The binder covers a largely helical surface of ClpS, the ATP-dependent Clp protease adapter protein of Vibrio atlanticus, where nonpolar and aromatic side chains lie among acidic ones. It is a 118-residue nanobody, numbered sequentially rather than by an antibody scheme. All structures and outcomes here are computed, and none has been checked by experiment.

Target: MSRNFEWASPGSDLLEKERTKVKPPAMYNVVLHNDDYTPMDFVIEILERFFSLDIEKATEVMLKVHYEGKAICGTYSAEIAETKVAQVTMYSKENEHPLLCTMEQV

Starting design: QVQLQESGGGLVQPGGSLRLSCAASGFTIQSHLVSWVRQAPGEGREWVSSISNRVSFDYYADSVKGRFTIARDNVKNTLYLLMDSLKSDDTAVYYCAREGSGNRFDSWGQGTQVTVSS

Predicted starting complex, target first:
């Protein structure tokens, strides 16, 4: 309701918007999945190139993908996670590997 | 034919130690990435440790860092897992595995049971 013949106030519109509960942005895990064809060295390259892991951590994550079936590579906002999935997917296709990269909400 | 056979498991108290062995035949253990993987009852597989054939670096899962040591003896063609400060969460069947190449599956042993209970 406008206030007692007042001019429209940005503050009242802002107060109404602030009173509606705005949920925090969802975060997403970017996940690599094991397959029988993608070489271990390629997975390490993906992790170094697109997730900024050093060789030791990249190898550790690769081993989890290989033996546990999947592993989280990083956690990001939806937009960044989508970009990571797209980058990894395109790079894997260009190199003729079936590596599956997905995102899942935390 | 590639074969892997684990041994050295058993019942041990919390805080105790065990040494697992994995005797390999049909390939040279030094020329492959080789790993220990475990599976607790009703759970999926959990990677434990690996030793690389290409870099001088041993890899450990966070849950075992500082407590477990992977080693190999190239003369005996045998992989070891030295386990210290054992906890009940370490109870599992332990398998050794050799990496597959290209589109081939890994080779696995039969496993050895480790039980940590008071």
């Amino acid at each position: 309701m406008s206030r007692n013949f007042e001019w429209a106030s940005p503050g009242s519109d802002l107060l109404e918007k602030e009173r509606t509960k705005v949920k925090p942005p969802a975060m997403y895990n970017v996940v690599l999945h094991n397959d029988d064809y993608t070489p271990m060295d390629f997975v390490i390259e993906i992790l170094e190139r697109f997730f900024s892991l050093d060789i030791e951590k990249a190898t550790e994550v690769m081993l989890k993908v290989h033996y546990e079936g999947k592993a989280i590579c990083g956690t990001y906002s939806a937009e960044i996670a989508e970009t990571k999935v797209a980058q990894v997917t395109m790079y894997s296709k260009e190199n003729e590997h079936p590596l599956l990269c997905t995102m899942e909400q935390v | 034919q590639v074969q892997l056979q684990e041994s050295g498991g058993g019942l041990v108290q919390p805080g105790g130690s065990l040494r697992l062995s994995c005797a390999a035949s049909g390939f040279t253990i030094q020329s492959h990435l080789v790993s220990w993987v475990r599976q607790a009852p009703g759970e999926g597989r959990e990677w434990v440790s690996s030793i690389s054939n290409r870099v001088s670096f041993d890899y450990y899962a966070d849950s075992v860092k500082g407590r477990f040591t992977i080693a190999r003896d190239n003369v005996k063609n045998t992989l070891y897992l030295l386990m210290d400060s054992l906890k009940s969460d370490d109870t599992a069947v332990y398998y050794c595995a050799r990496e597959g190449s290209g589109n081939r599956f890994d080779s696995w042993g039969q496993g050895t049971q480790v039980t940590v209970s008071s």

At the start, binder Ser35, Val37, Trp47, Ala97 and Trp108 surround target Tyr67. The binder's CDR2 loop reaches target Asp41, Glu56, Thr59 and Leu63, while CDR3 meets target Met40 and His66. Each mutant is made from the running best, initially this design.

## Mutant 1: S101L

Binder Ser101, in CDR3, has no stable contact with the target. Compared with the running best, S101L is predicted to bind worse and is dropped. No reliable pose emerges, and the contacts do not explain the loss.

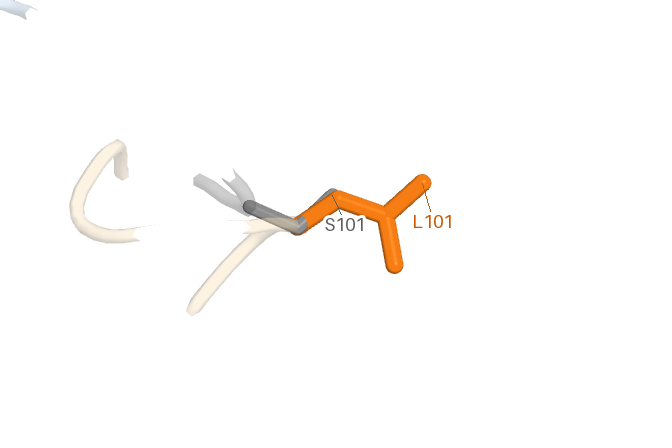
The S101L swap, with the old side chain gray and the new one orange; target residues, blue in close-ups, are too distant to be drawn here. These views use one predicted model apiece and draw its polar contacts as dashes; the text goes by what most predictions agree on, which may be fewer bonds.

## Mutant 2: S35W

Binder Ser35, in CDR1, packs against and hydrogen-bonds to target Tyr67. All told, S35W is predicted to bind far more weakly and is discarded. Its placement is uncertain; tryptophan is probably too large for the space beside that tyrosine.

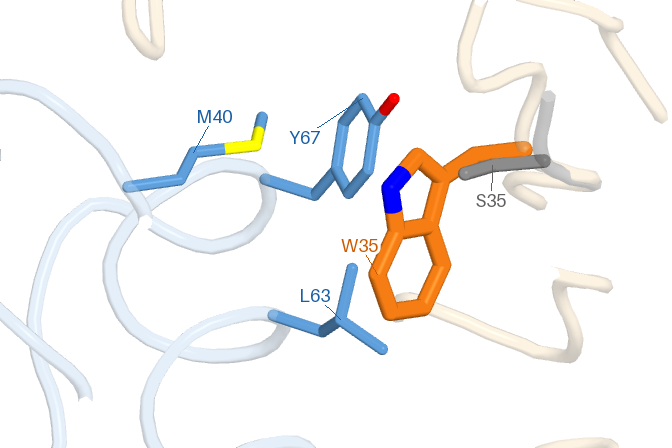
S35W laid onto the earlier pose, with target Met40, Leu63 and Tyr67.

## Mutant 3: D106M

Binder Asp106, in CDR3, touches and hydrogen-bonds to target His66. The computed effect of D106M is negligible, so aspartate stays. Methionine lies against target His66 and Tyr67, while binder Trp47 stops packing against target Glu68. The new packing may offset the lost hydrogen bond.

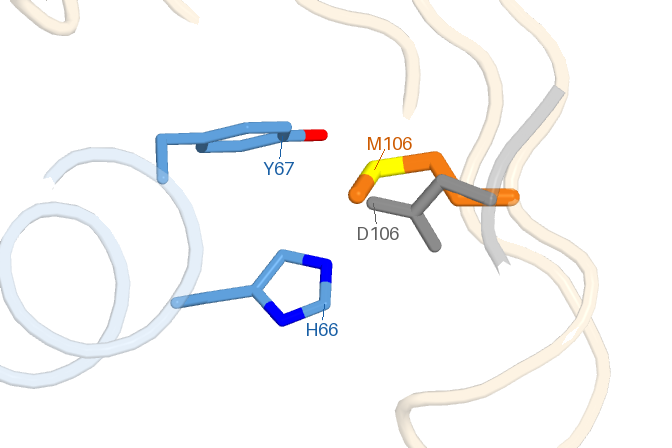
D106M with target His66 and Tyr67.

## Mutant 4: S50I/E99D/F105K

Binder Ser50, in CDR2, touches target Leu63; in CDR3, Glu99 rests on target Met40 and Phe105 grazes target Asp36. With these swaps, predicted binding worsens sharply, and none is kept. The complex cannot be modelled confidently, and no single swap can be blamed.

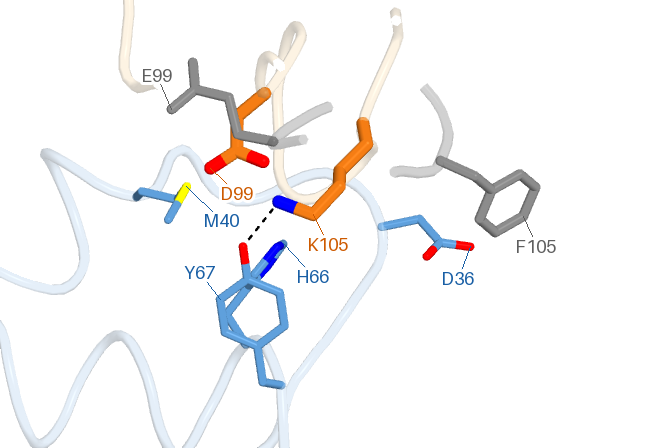
E99D and F105K with target Asp36, Met40, His66 and Tyr67.

## Mutant 5: F57R

Binder Phe57, in CDR2, lies against target Glu56. The takeaway for F57R is that predicted binding deteriorates, so phenylalanine stays. No dependable pose results. Arginine might seem a natural partner for glutamate, but a nearby opposite charge does not guarantee a salt bridge.

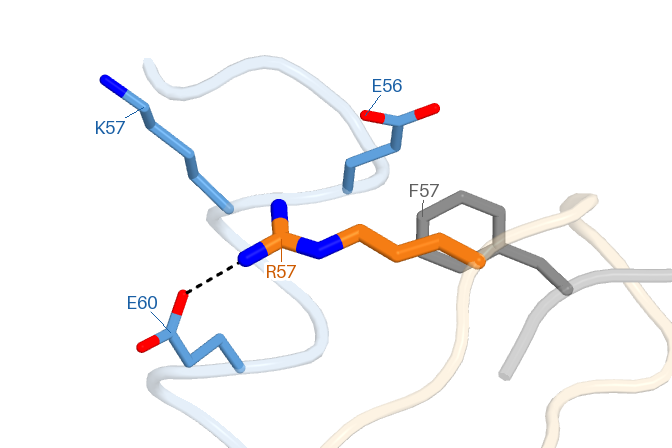
F57R with target Glu56, Lys57 and Glu60.

## Mutant 6: G102S

Binder Gly102, in CDR3, makes no lasting target contact. G102S is expected to bind about as well as the running best and is not adopted. Serine finds no partner either. Gains elsewhere, including hydrogen bonds to target Glu56 and Tyr67, may balance the contacts that binder Trp47 loses with target Glu60 and Glu68.

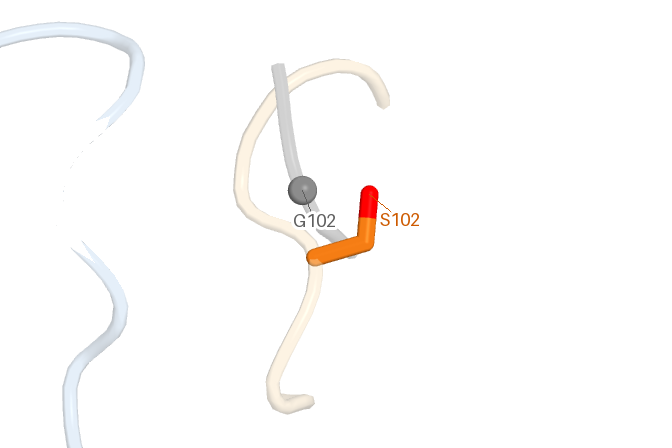
G102S, with no target residue near enough to draw.

## Mutant 7: F57I

This swap replaces binder Phe57, beside target Glu56, with a branched aliphatic residue. Against the running best, F57I is computed to be roughly equivalent and is not kept. Isoleucine makes no consistent contact, suggesting that the ring's packing contributes little.

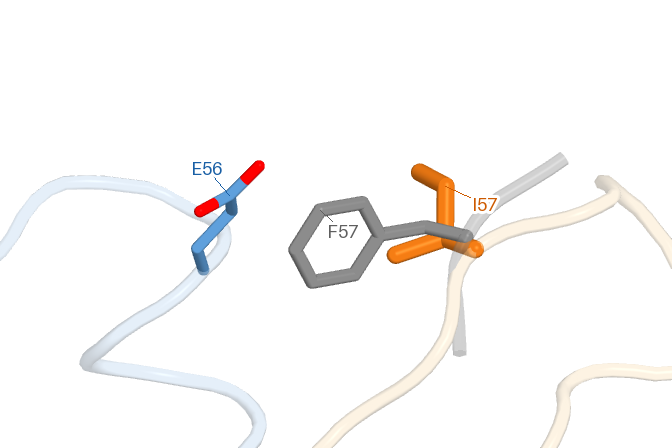
F57I with target Glu56.

## Mutant 8: L33G/F57K/N103F

Binder Leu33, in CDR1, packs against target Leu63, Phe57 meets target Glu56, and Asn103, in CDR3, brushes target Tyr37. Overall, the mutant is predicted to bind more weakly and is set aside. Its pose is unresolved. Lost leucine packing could contribute, as could another positive charge at binder position 57.

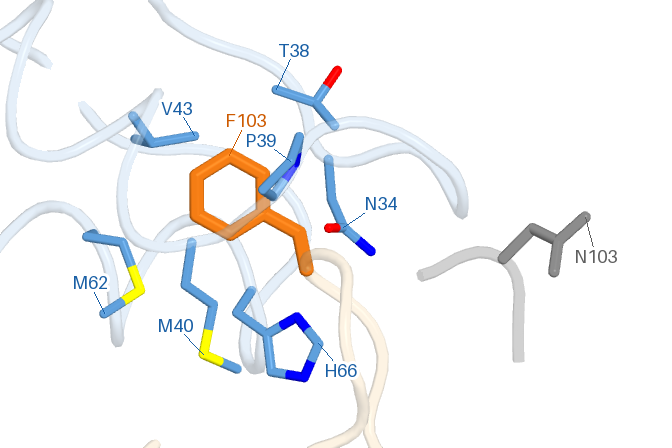
N103F laid onto the earlier pose, with target residues including Asn34, Met40, Met62 and His66.

## Mutant 9: S35M/E99W/F105K

Binder Ser35 hydrogen-bonds to target Tyr67, Glu99 contacts target Met40, and Phe105 just reaches target Asp36. The predicted effect on binding is strongly unfavorable, and the running best stands. No convincing pose is found. Crowding at binder position 35 would fit S35W, but is not isolated here.

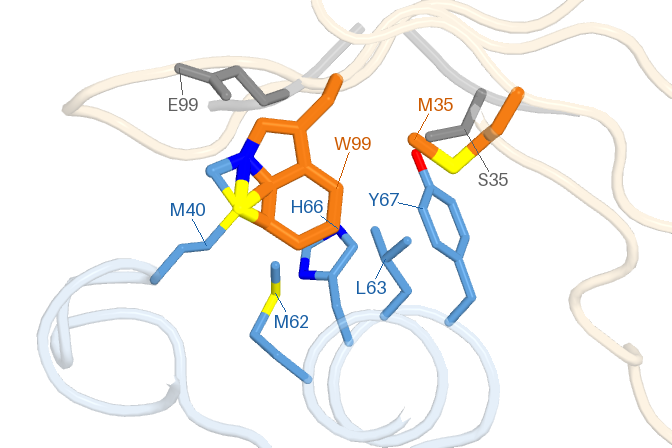
E99W and S35M with target Met40, Met62, Leu63, His66 and Tyr67.

## Mutant 10: F57P/E99Q/R104Y

Binder Phe57 and Glu99 rest on target Glu56 and Met40 respectively, while Arg104, in CDR3, skims target Asp36. Modelled binding worsens greatly, and the swaps are dropped. The binder has no settled placement. Proline may distort CDR2, although either other swap could be responsible.

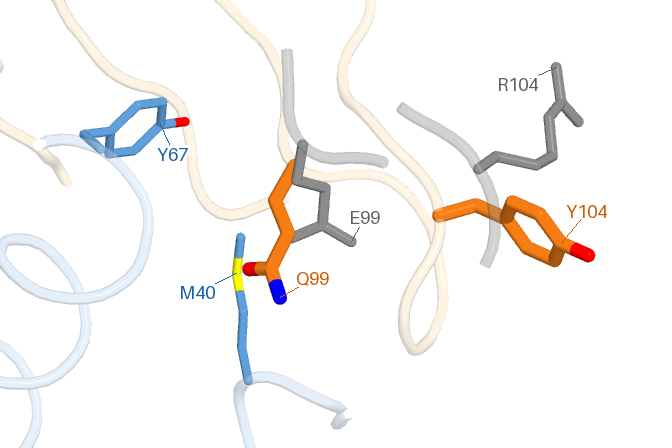
R104Y and E99Q with target Met40 and Tyr67.

## Mutant 11: F57H/Y59Q/G102H

In the binder's CDR2, Phe57 touches target Glu56, and Tyr59 spans target Glu56, Thr59 and Leu63; binder Gly102 has no regular partner. The upshot is that predicted binding improves, making this the running best.

Binder His57 retains the packing against target Glu56, while Gln59 hydrogen-bonds to that residue's backbone and touches target Thr59. Binder His102 packs against target Tyr37 and bonds to its backbone. Elsewhere, binder Val55 reaches target Thr59, and binder Ser56 and Asn103 gain hydrogen bonds to target Glu56 and His66 respectively, although binder Ser35 loses its bond to target Tyr67. Better polar pairing across both loops is a plausible reason, with credit belonging to the set.

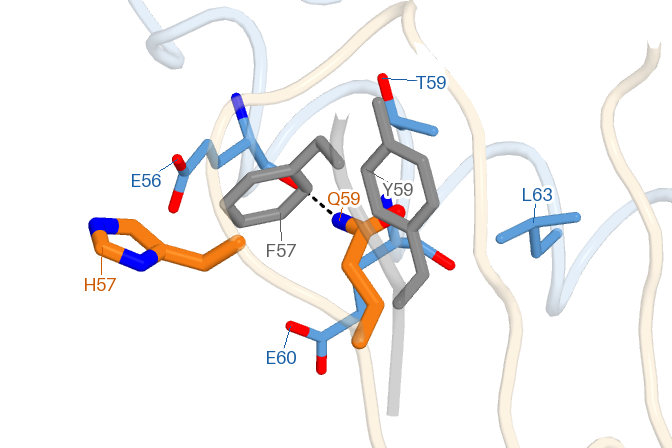
Y59Q and F57H with target Glu56, Thr59, Glu60 and Leu63.

## Mutant 12: R54Q

Binder Arg54, in CDR2, forms a salt bridge with target Asp41 and lies along target Ile44 and Thr59. R54Q is expected to bind far less avidly than the running best, so arginine stays. Glutamine holds no contact, and binder Gln59 and Asn103 lose hydrogen bonds, though Ser35 regains its own. Arginine's charge and reach probably anchor the loop.

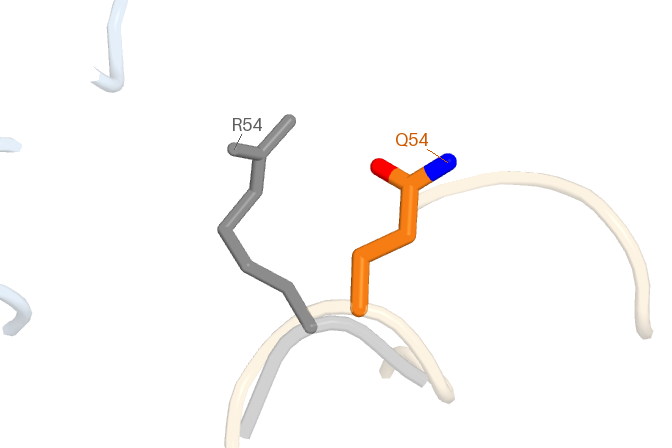
R54Q, with the old binder laid onto the new pose and no target residue near enough to draw.

## Mutant 13: R104P

Binder Arg104 now lightly touches target Tyr37. Relative to the running best, R104P is predicted to be about equal and is not adopted. Proline packs against target Asp36, while binder Asn103 loses a hydrogen bond to the backbone of target Asp35, perhaps an even trade.

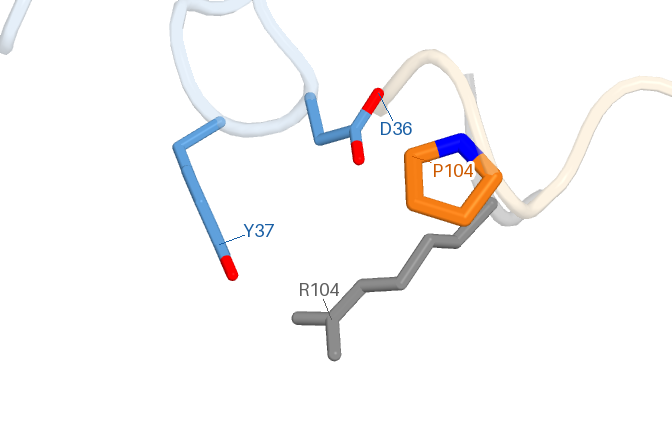
R104P with target Asp36 and Tyr37.

## Mutant 14: Q59A/E99Q/R104N

Binder Gln59 contacts target Glu56 and Thr59, Glu99 meets target Met40, and Arg104 grazes target Tyr37. Taken together, the swaps are predicted to weaken binding greatly and are discarded. The pose is unreliable. Alanine cannot make glutamine's side-chain hydrogen bond, but the other swaps may matter too.

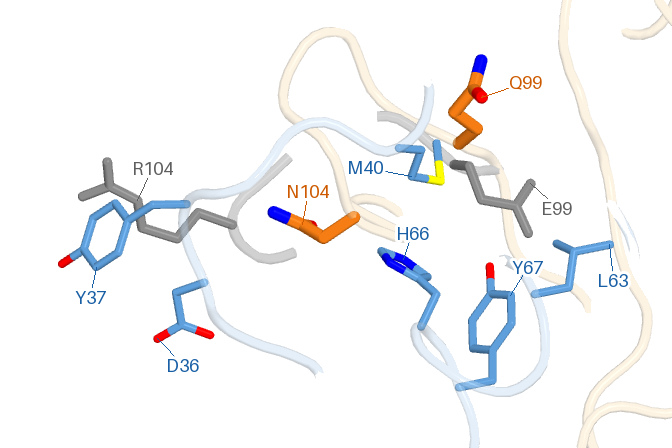
E99Q and R104N laid onto the earlier pose, with target residues including Asp36, Tyr37 and Met40.

## Mutant 15: E99L

Binder Glu99 holds a charged side chain against nonpolar target Met40. The computed effect of E99L on binding is favorable, and the swap is carried forward. Leucine packs against both Met40 and His66 of the target. Binder Ser35 recovers its hydrogen bond to target Tyr67, while Asn103 loses its bond to target Asp35. Leucine probably suits this patch because it fills space without the cost of burying a polar group.

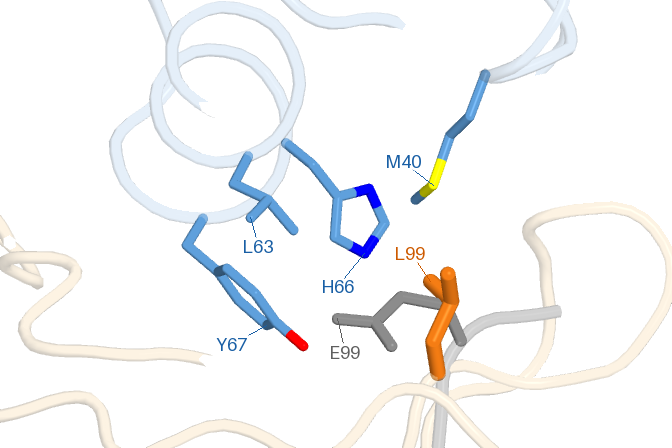
E99L with target Met40, Leu63, His66 and Tyr67.

## Mutant 16: S50T

Binder Ser50 now only brushes target Leu63, and threonine adds a methyl group. With S50T, predicted binding worsens sharply, so serine stays. No trustworthy pose remains. There may be no room for a branched side chain here, which would also fit the earlier mutant containing S50I.

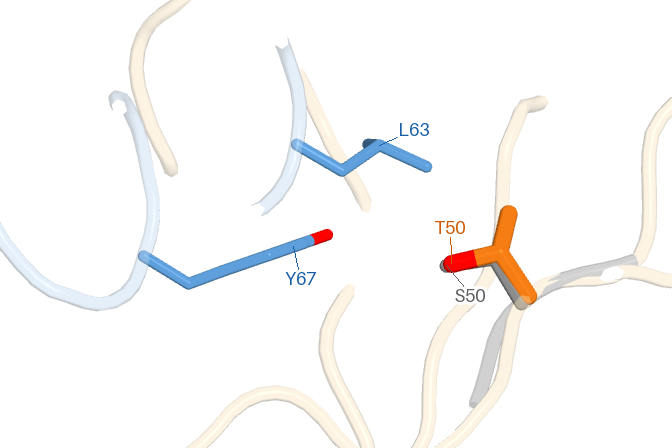
S50T with target Leu63 and Tyr67.

## Mutant 17: F105R

Binder Phe105 has no persistent target contact at this stage. The takeaway for F105R is that predicted binding improves, giving a new running best. Arginine also lacks a steady partner, although binder His57 gains a backbone hydrogen bond to target Glu56. The contacts offer no direct explanation; a change in loop shape or distant attraction to the acidic target is possible.

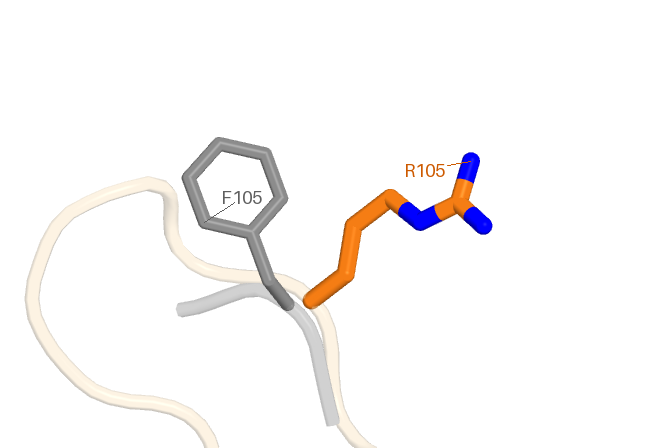
F105R, with no target residue near enough to draw.

## Mutant 18: Q59Y/S101L/N103T

Binder Gln59 bonds to the backbone of target Glu56 and touches target Thr59; binder Ser101 and Asn103 currently lack stable contacts. This mutant is expected to bind less avidly than the running best and is dropped.

Binder Tyr59 spreads over target Glu56, Thr59, Glu60 and Leu63, Leu101 pairs backbones with target Met40, and Thr103 hydrogen-bonds to target Asn34, Asp35 and His66. Despite these and other gains, binder Val55 and Ser56 lose contacts around target Glu56. The disturbance to CDR2 may outweigh the additions, though the swaps cannot be separated.

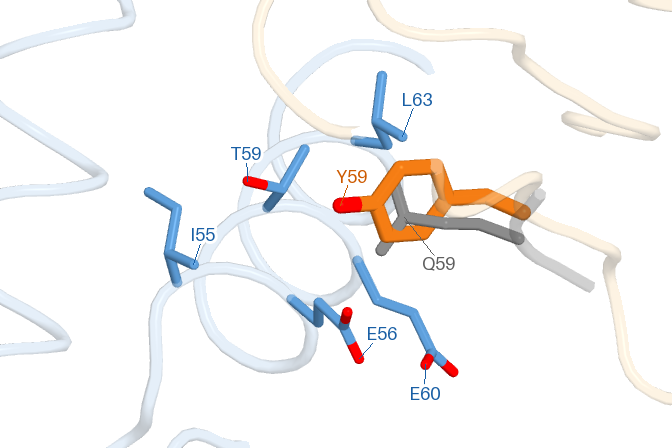
Q59Y with target Ile55, Glu56, Thr59, Glu60 and Leu63.

## Mutant 19: R104V

Binder Arg104 has no regular target partner in the running best. R104V is computed to bind about equally well and is not kept. Valine finds no partner either, suggesting, as R104P does, that this side chain matters little.

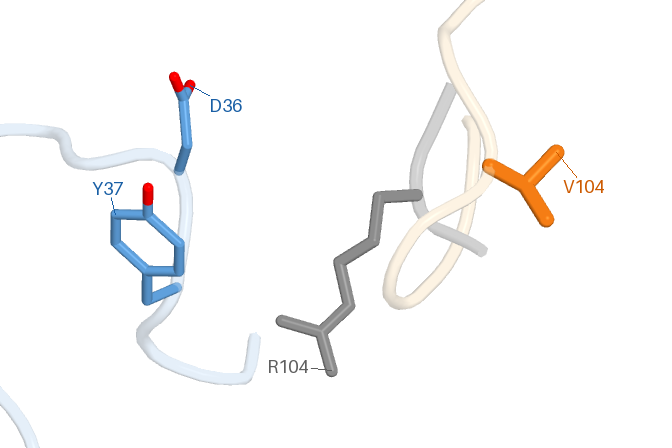
R104V with target Asp36 and Tyr37.

## What the target wants

The overall best is mutant 17, which carries F57H/Y59Q/E99L/G102H/F105R. It is predicted to bind far better than the start, and its interface is modelled with confidence.

Final design: QVQLQESGGGLVQPGGSLRLSCAASGFTIQSHLVSWVRQAPGEGREWVSSISNRVSHDQYADSVKGRFTIARDNVKNTLYLLMDSLKSDDTAVYYCARLGSHNRRDSWGQGTQVTVSS

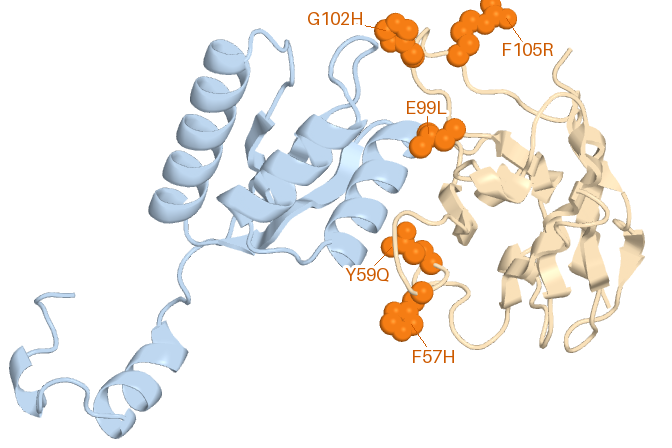
The final complex, with the target pale blue, the binder pale orange and the side chains that differ from the start as orange spheres.

The predictions favor a close fit around target Leu63 and Tyr67, supplied by binder Leu33, Ser35, Val37, Trp47 and Trp108. Beside this core, they favor nonpolar leucine at binder position 99, against target Met40 and His66. Binder position 106 can meet that histidine with either aspartate or methionine.

In CDR2, they favor binder Arg54 paired with target Asp41, Val55 for packing, and polar Ser56, His57 and Gln59 hydrogen-bonding to target Glu56. Binder His57, Gln59 and His102 are supported only as a group, and His102 is not among the final contacts. Arginine is preferred to phenylalanine at binder position 105 for reasons that remain unclear, while position 104 tolerates proline or valine.

The predictions argue against enlarging binder Ser35 or Ser50, giving up the Arg54 salt bridge, or placing arginine at 57 or leucine at 101. They also caution against adding contacts elsewhere at the expense of the CDR2 network around target Glu56.